# An antibody Fv against ribosomal protein bS20

We start with an antibody Fv modelled against a mostly helical surface of bS20, a protein of the bacterial small ribosomal subunit.

The starting design is: VH: EVQLQQSGAELVKPGASVKLSCTASGFAVEYFIIHWVKQRPEKGLEWIGRIFTIAGIIKYDPKFQDKATITADTSSNTAYLQLSSLTSEDTAVYYCAGLIGIKGDYWGQGTTLTVSS VL: DIQMTQSPASLSASVGETVTITCRASGNIYNLLAWYQQKQGKSPQLLVYNANNLADGVPSRFSGSGSGTQYSLKINSLQPEDFGSYYCQHYYGALRTFGGGTKLEIK

The target is: MPHNKSCKKRVKTNEVRRQRNAARGSRMRHTLRDSRTMVQGATEALGDEQLGQVQLTAALLDRMHSKGLIHRNKAARLKSRLVRQAAAAGKN

This is the structural model for those sequences.
């Protein structure tokens, strides 16, 4: 157990940071999955509400990169794939 | 703070073209769905069209298909509305509105366009 | 294309009254409907989205309701700041269409 204030503060601060990052990662994964499911299930070109969800997901991926939680290349690949799928929705 | 700043008032002659601008700050324009709205006092609000800039998907109300051209430039963080073959019917206030998802709602301050001989 | 019929075109009411504004769509819009408020000389502001969800910061005296082709905005206990113009807008599909508007004036 920490035996001084400095050690106790560091342990608590590190735990809070770890919990915050896990929640952000989980939120990203759920949001991305929901958007992929929506886009893959579309039988017609996407309407404005659906395009809005794609846009929110793209913005979330960029924020995750800017916070250092995913690499630049991963954010770019996930965005590009989602946007291409959204643009192609309903054309098959 | 997210803001949309529109270009200043325009006074133009019939038959000319004009390009109105809408510059985003606090958020990249590619993550808005940018809508353009026309308002004449007697006609209320009219939706012109929108651009989903990240995918390059543009849609117009059929009434404006041959009047309006919507574009965006991500390098300047700016969306544009070009109006061609201006007539007195084009005299109005033009708003840009940025939607982030289905509940985000950001409006520019409006640009007054006057088409006069 | 889906048309929006908004009524009434104008409405006079006193502070403290309850008013209802209605919009009818020419076809089902599946609750994809927003309500906007516009005060004189200002940009529109979102009040309600998806028929019955209040936008952030909107007082609870505003409420949206309806389904299918019939939608309403209700304002309970009118306040002086509620006077202005109101517009519905559907966003079903790729097009968006405003209703004709309702001017709400102080009696």
């Amino acid at each position: 157990m920490p035996h001084n204030k400095s050690c106790k503060k560091r342990v608590k601060t590190n735990e809070v940071r770890r919990q915050r990052n896990a929640a952000r990662g989980s939120r990203m994964r759920h949001t991305l999955r929901d958007s992929r499911t929506m886009v893959q299930g579309a039988t017609e070109a996407l309407g404005d509400e659906q395009l809005g969800q794609v846009q929110l997901t793209a913005a979330l991926l960029d924020r995750m990169h800017s916070k250092g939680l995913i690499h630049r290349n991963k954010a770019a690949r996930l965005k590009s794939r989602l946007v291409r799928q959204a643009a192609a929705a309903g054309k098959n | 703070e997210v803001q949309l700043q529109q270009s200043g008032a325009e006074l133009v002659k019939p038959g000319a073209s004009v390009k109105l601008s809408c510059t985003a700050s606090g958020f990249a324009v590619e993550y808005f769905i940018i809508h353009w709205v026309k308002q004449r006092p007697e006609k209320g609000l009219e939706w012109i069209g929108r651009i989903f800039t990240i995918a390059g998907i543009i849609k117009y109300d059929p009434k404006f298909q041959d009047k309006a051209t919507i574009t965006a430039d991500t390098s300047s963080n700016t969306a544009y509305l070009q109006l061609s073959s201006l007539t007195s019917e084009d005299t109005a206030v033009y708003y840009c509105a940025g939607l982030i998802g289905i509940k985000g709602d950001y409006w520019g301050q409006g640009t007054t366009l006057t088409v006069s001989s | 294309d889906i048309q929006m019929t908004q009524s009434p075109a104008s409405l006079s009411a006193s502070v403290g009254e309850t008013v209802t504004i209605t919009c009818r769509a020419s076809g089902n819009i599946y609750n994809l409907l927003a309500w906007y408020q516009q005060k004189q000389g200002k940009s529109p502001q979102l009040l309600v989205y998806n028929a019955n969800n209040l936008a952030d910061g909107v007082p609870s005296r505003f409420s949206g309701s309806g389904s299918g082709t019939q939608y309403s905005l209700k304002i309970n206990s009118l306040q002086p700041e509620d006077f202005g113009s109101y517009y519905c807008q559907h966003y079903y599909g790729a097009l968006r269409t405003f209703g004709g508007g309702t001017k709400l004036e102080i009696k």

All the structures and binding outcomes we will see are computed, and none is measured. Numbering runs sequentially along each chain and follows no antibody scheme. Antibody residues carry a VH or VL label, and unlabelled residues belong to the target.

Let's look at how the Fv sits. Target Asp48 forms salt bridges with VH Arg50 and VL Arg96, while VH Ile102 rests against Glu49. Nearby, Leu51 is surrounded by VH Ile33, VH Phe52 and VH Ile57, and the nonpolar contacts extend to Val54, Val83 and Ala87. Further along, Gln55 hydrogen-bonds to the backbones of VH Tyr31 and VH Gly101. The side chain of VH Tyr31 reaches Asp62 and Lys79, and VH Glu30 also lies near Asp62.

## The surface around target Leu51 and Val83

We compare each variant with the baseline, the best design so far, beginning with the starting Fv. Our first mutation is VH Ile57Tyr in CDR-H2, where the isoleucine lies against Leu51 and Ala87.

The variant is predicted to bind worse. Tyrosine touches the same residues, so the contacts do not explain the loss. Perhaps a flat ring with a polar tip fits here less well than a compact, branched side chain.

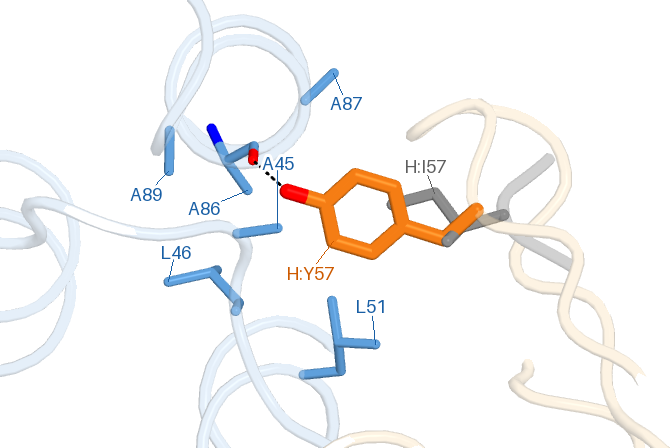
VH Ile57Tyr near target Leu51, Ala86 and Ala87, with the old side chain in gray, the new one in orange and target residues in blue. Dashes in these pictures mark polar contacts in a single prediction; the text follows the consensus of the predictions, so the two can differ.

Next, VH Ile33Val takes one carbon from a CDR-H1 side chain that leans on Leu51. Predicted binding is weaker. Valine only grazes Leu51 and Gln55, which suggests that it has suitable chemistry but too little reach.

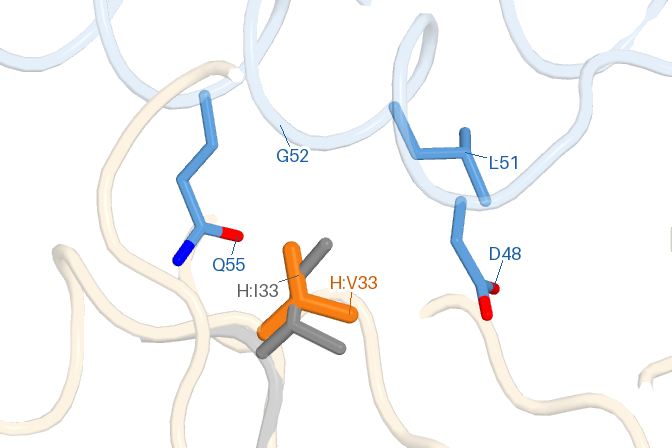
VH Ile33Val with target Asp48, Leu51, Gly52 and Gln55.

Now take VH Ile54Leu + VH Gly101Ser. The isoleucine, in CDR-H2, contacts Val83, and the glycine, in CDR-H3, makes a backbone hydrogen bond to Gln55.

Predicted binding is about the same, so the baseline stays. Leucine still meets Val83, but serine has no lasting contact, and VH Tyr31 also loses its backbone bond to Gln55. Meanwhile, VH Phe32 picks up Gln55, VH Ile102 trades Glu49 for Leu56, and VL Tyr91 reaches Glu49. The gains and losses may simply cancel.

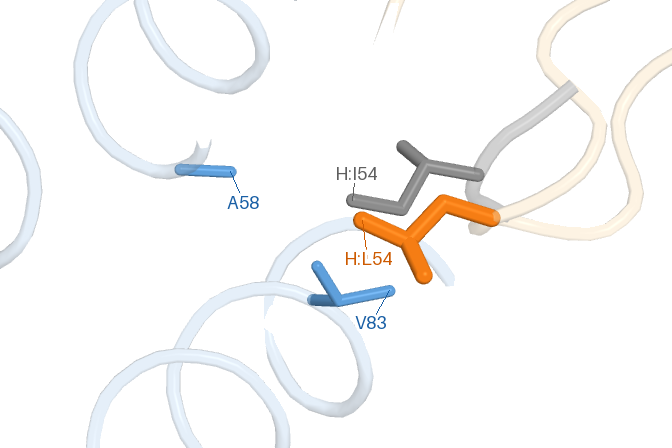
VH Ile54Leu beside target Ala58 and Val83.

VH Ile54Thr + VH Ile57Leu changes both the residue on Val83 and the one spanning Leu51 and Ala87. The pair is predicted to weaken binding. Threonine keeps Val83, while leucine keeps Ala87 but lets go of Leu51. The cost could come from that lost contact or from putting a hydroxyl beside a nonpolar patch, and we cannot separate the two.

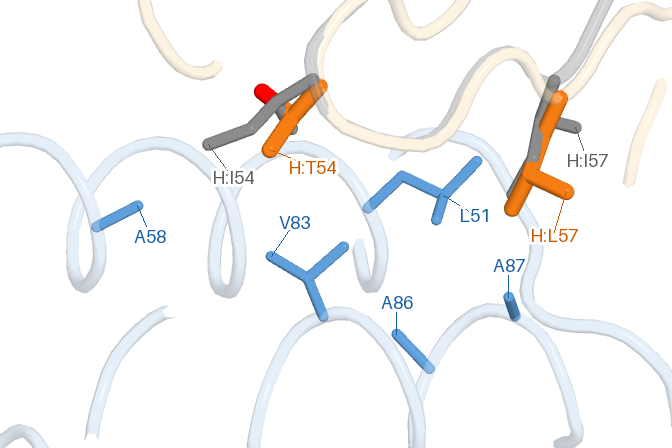
VH Ile54Thr + VH Ile57Leu facing target Leu51, Val83 and Ala87.

## Target Asp48 and the VH loops

Consider VH Arg50Asn + VH Ile100Pro. The arginine, in CDR-H2, pairs its positive charge with Asp48, while the CDR-H3 isoleucine only brushes Gln55 and Leu56.

By the model, this variant is less likely to bind. It cannot be placed reliably on the target, so we have no new contacts to interpret. Losing the charge is a plausible cause, though proline could also distort CDR-H3.

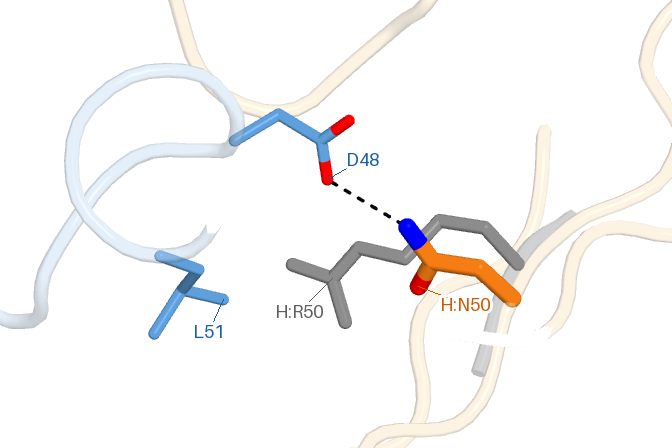
VH Arg50Asn with target Asp48 and Leu51.

VH Arg50Leu, by itself, replaces that same partner of Asp48 with a hydrophobic residue. Predicted binding is far weaker, and the binding orientation is again uncertain. Leucine offers a carboxylate neither a charge nor a hydrogen bond, so the salt bridge looks important.

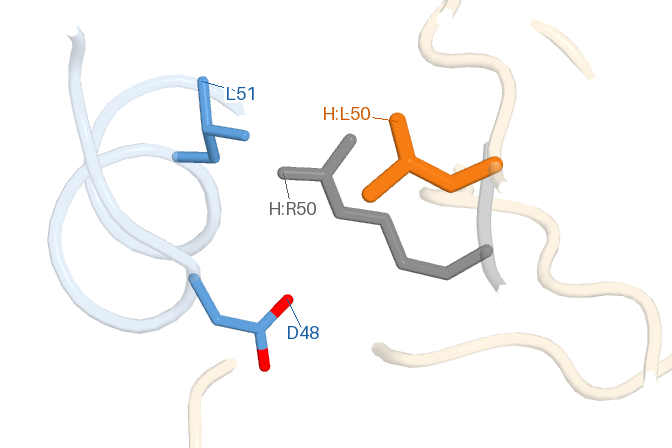
VH Arg50Leu with target Asp48 and Leu51.

We turn to VH Glu30Ala + VH Ala55Trp. The CDR-H1 glutamate sits close to the like charge of Asp62, and the CDR-H2 alanine makes only glancing contact with Val83.

Together they are predicted to diminish binding. The new alanine skims Gln55, while tryptophan covers Leu51, Val54, Val83 and Ala87 and hydrogen-bonds to the Val83 backbone. But the Fv shifts. VH Phe27 gains Ala59, VH Phe32 gains a backbone bond to Gln55, and VH Phe52 exchanges Val54 for Asp48. VH Ile33 leaves Leu51, and VH Ile102 leaves Glu49. The large ring may make its contacts at its neighbours' expense, although neither mutation is tested alone.

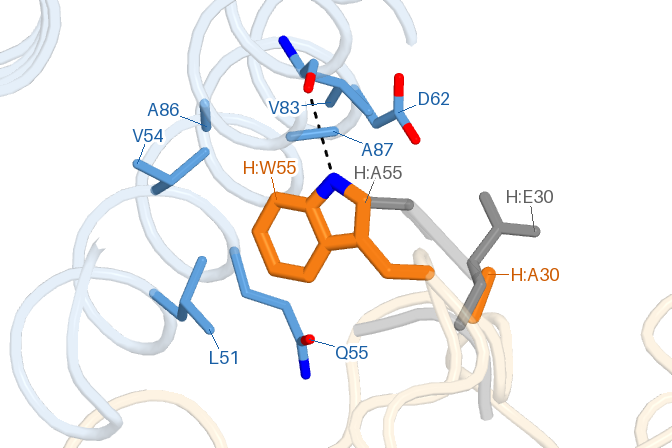
VH Glu30Ala + VH Ala55Trp among target Leu51, Val54, Gln55, Asp62, Val83 and Ala87.

What about VH Arg50Tyr, which swaps the salt bridge to Asp48 for an aromatic ring and a hydroxyl? It is predicted to bind much worse, and no dependable arrangement of the complex emerges. Tyrosine can donate a hydrogen bond, but apparently that cannot replace arginine's charge and flexible reach.

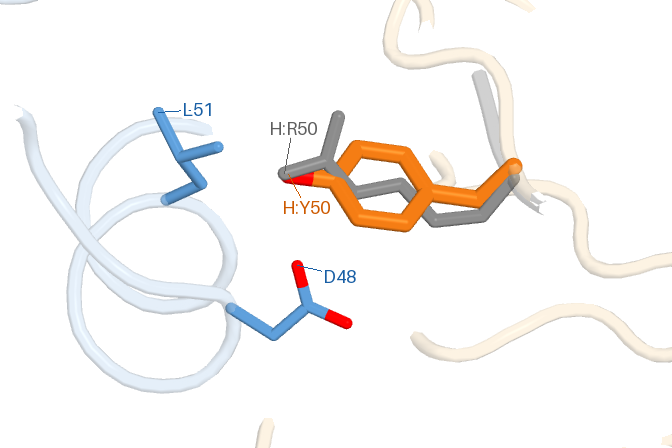
VH Arg50Tyr, laid onto the baseline's pose, with target Asp48 and Leu51.

VH Thr53Ala changes a CDR-H2 residue that has no persistent contact with the target. This mutation is predicted to strengthen binding, and it becomes part of the baseline. Alanine does not engage the target either, but VH Arg50 now also lies against Leu51. The effect is probably indirect, perhaps through the way the loop settles around a smaller side chain.

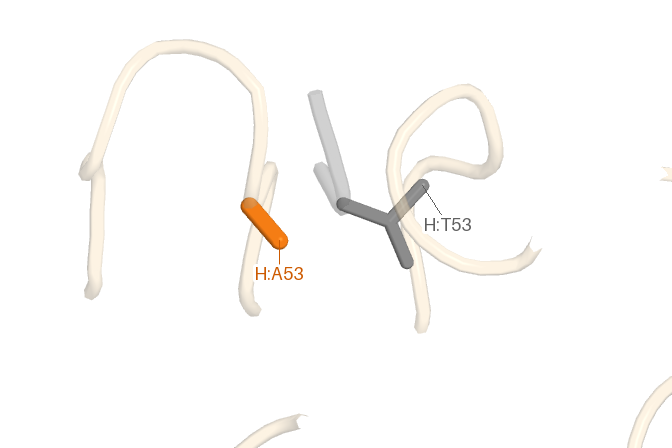
VH Thr53Ala, with no target residue close enough to be drawn.

On that background comes VH Ala28Pro + VH Leu99Phe. The CDR-H1 alanine has no regular target partner, and the CDR-H3 leucine bonds to Gln55 through its backbone.

The variant is predicted to bind better, so we carry both mutations forward. Proline remains without a partner and phenylalanine keeps the backbone bond, leaving no explanation in the contacts. Proline might stiffen its loop, or phenylalanine might fill space within the Fv, but the credit belongs to the pair.

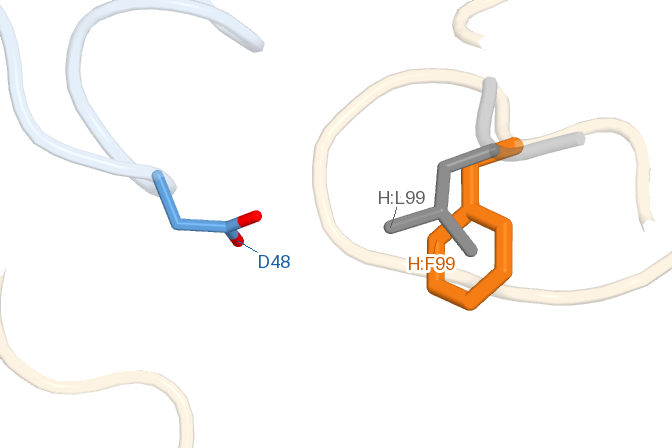
VH Leu99Phe with target Asp48.

Now we see VH Arg50Asn alone. In this baseline, the arginine presses against Asp48 and Leu51 as well as making its salt bridge.

The variant is far less likely to bind, by the model. Asparagine does hydrogen-bond to Asp48, and VH Lys59 gains a bond to the Leu46 backbone, but these seem poor compensation. Every replacement we have seen here is neutral and predicted to be worse, which argues for a long, positively charged side chain.

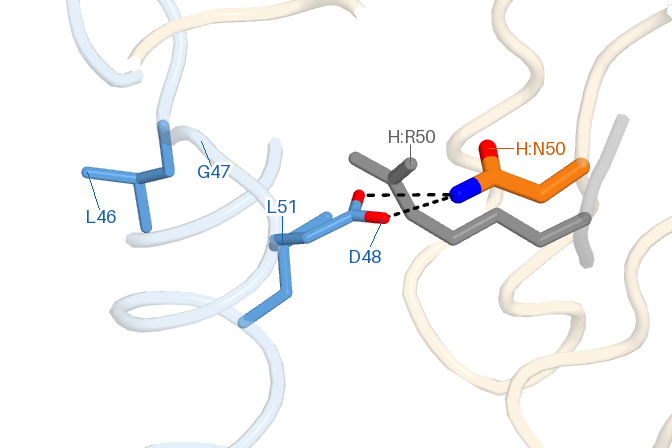
VH Arg50Asn near target Leu46, Gly47, Asp48 and Leu51.

## CDR-L3 and CDR-H3 beside the acidic patch

Over in CDR-L3, VL Gly93Pro replaces a glycine in faint contact with Gly47 and Asp48. Predicted binding is essentially unchanged, and we keep the glycine. Proline touches the same residues just as lightly, so restricting the backbone here seems to bring no net gain or cost.

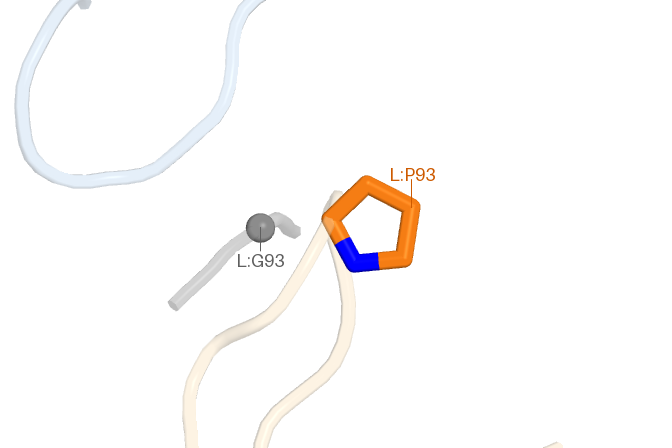
VL Gly93Pro, with no target residue near enough to be drawn.

VH Ile102Leu moves the branch point of the CDR-H3 side chain resting on Glu49. It is predicted to bind about as well as the baseline, which stays in place. Leucine reaches Asp48 as well as Glu49, but extra nonpolar contact with an acidic residue may be worth little.

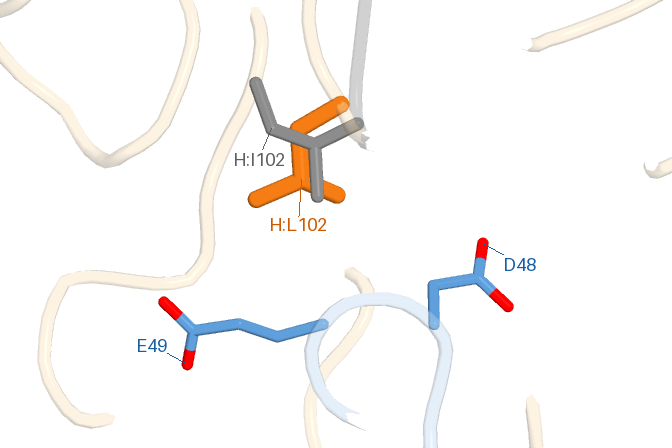
VH Ile102Leu beside target Asp48 and Glu49.

## CDR-H1 and CDR-H2 along the target helices

VH Ile57Ser puts a small polar residue where isoleucine now spans Leu51, Ala86 and Ala87. It is predicted to weaken binding sharply. Serine scarcely reaches Leu51. In addition, VH Arg50 loses its packing against Asp48 and Leu51, and VH Ala55 comes away from Val83. Together with the tyrosine and leucine variants, this suggests that both nonpolar bulk and isoleucine's shape matter here.

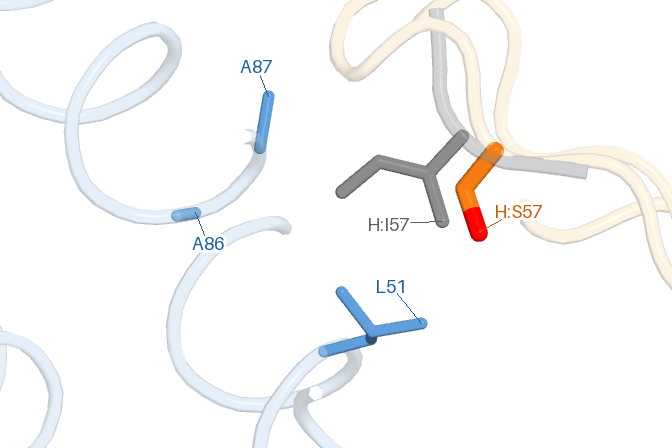
VH Ile57Ser facing target Leu51, Ala86 and Ala87.

In the same loop, VH Ala55Tyr enlarges a residue that, in this baseline, sits against Val83. Predicted binding is much weaker. Tyrosine still meets Val83, but packing is lost between VH Arg50 and Asp48 and between VH Phe52 and Val54. As in the tryptophan variant, a large ring here seems to disturb contacts elsewhere.

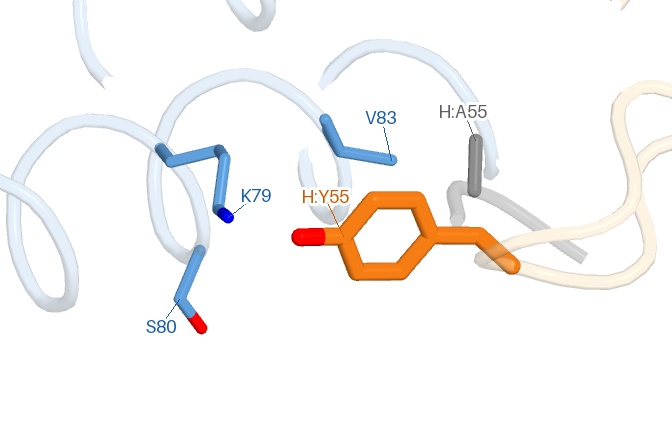
VH Ala55Tyr near target Lys79, Ser80 and Val83.

Back in CDR-H1, VH Ile33Gln brings an amide to a position now touching both Leu51 and Gln55. The mutation is predicted to diminish binding. Glutamine keeps both contacts and adds a hydrogen bond to Gln55, and VH Ile100 gains Leu56. However, VH Arg50 no longer lies snugly against Asp48 and Leu51, and VH Ala55 loses Val83. The new bond may not repay the disturbed packing and the cost of taking an amide out of water.

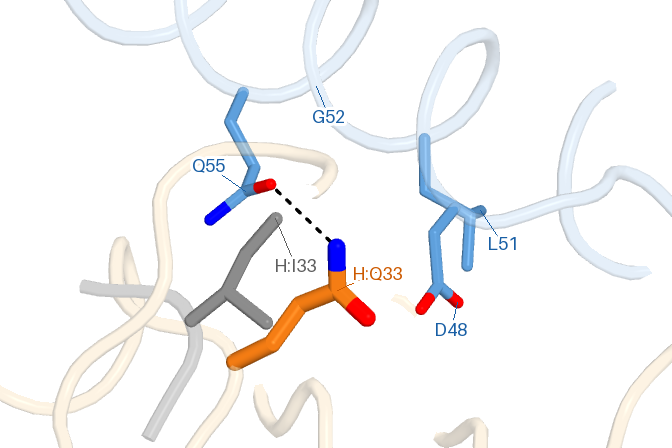
VH Ile33Gln with target Asp48, Leu51, Gly52 and Gln55.

Also in CDR-H1 is VH Tyr31Lys. The tyrosine lies against Ala59 and Asp62, hydrogen-bonds to Asp62 and Lys79, and holds Gln55 through its backbone.

This change is predicted to boost binding, and it joins the baseline. Lysine preserves the backbone bond and forms a salt bridge with Asp62. The ring's contacts go, as do those of VH Arg50 with Leu51 and VH Phe52 with Val54. The charge pairing probably outweighs these losses, and it may also ease the repulsion between VH Glu30 and Asp62.

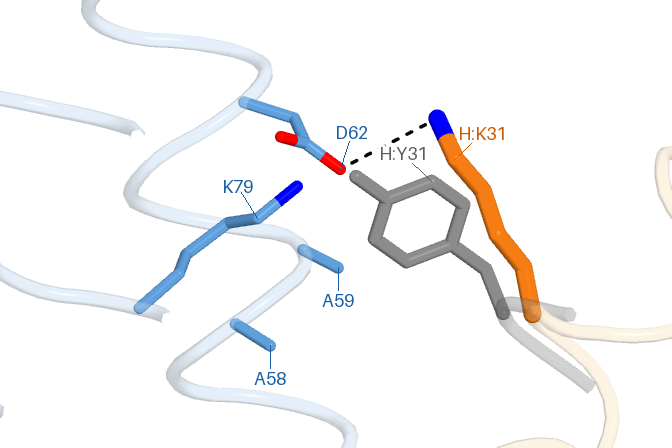
VH Tyr31Lys among target Ala58, Ala59, Asp62 and Lys79.

VH Phe52Leu exchanges the CDR-H2 ring lying across Leu51 and Gln55 for an aliphatic side chain. The variant is predicted to bind worse, so phenylalanine stays. Leucine has the same partners, and the contacts alone give no reason. The broader ring may cover this part of the helix more fully.

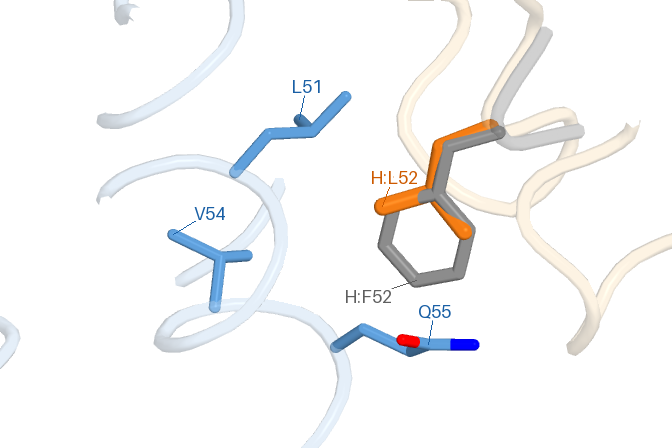
VH Phe52Leu with target Leu51, Val54 and Gln55.

## The whole interface

The best design overall carries VH Ala28Pro + VH Tyr31Lys + VH Thr53Ala + VH Leu99Phe. It is predicted to bind far better than the starting Fv, and its interface is modelled with confidence.

Its sequence is: VH: EVQLQQSGAELVKPGASVKLSCTASGFPVEKFIIHWVKQRPEKGLEWIGRIFAIAGIIKYDPKFQDKATITADTSSNTAYLQLSSLTSEDTAVYYCAGFIGIKGDYWGQGTTLTVSS VL: DIQMTQSPASLSASVGETVTITCRASGNIYNLLAWYQQKQGKSPQLLVYNANNLADGVPSRFSGSGSGTQYSLKINSLQPEDFGSYYCQHYYGALRTFGGGTKLEIK

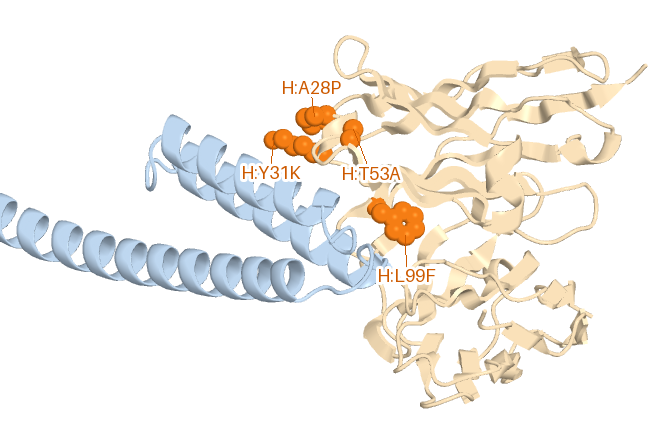
The whole final complex, with the target in pale blue, the Fv in pale orange and the side chains that differ from the start as orange spheres.

So what does this target want from a binder? The predictions favor positive charge opposite its aspartates, with VH Arg50 and VL Arg96 at Asp48 and VH Lys31 at Asp62. VL Tyr91 and the backbone of VL Gly93 also meet Asp48, while VL Leu32 and VH Ile102 cover Glu49. Gln55 is held by the backbones of VH Lys31, VH Phe99 and VH Gly101.

Around Leu51, the predictions favor closely fitted hydrophobic side chains: isoleucine at VH 33 and VH 57, and phenylalanine at VH 52. Beside Val83, they favor an aliphatic residue at VH 54 and a small one at VH 55. In supporting roles, they prefer VH Ala53 and the combination of VH Pro28 with VH Phe99.

The changes to avoid, by the model, are neutralizing VH Arg50, putting a large ring at VH 55, and making the side chains around Leu51 smaller or more polar. An added contact or hydrogen bond need not improve predicted binding, so always ask what happens to the rest of the interface.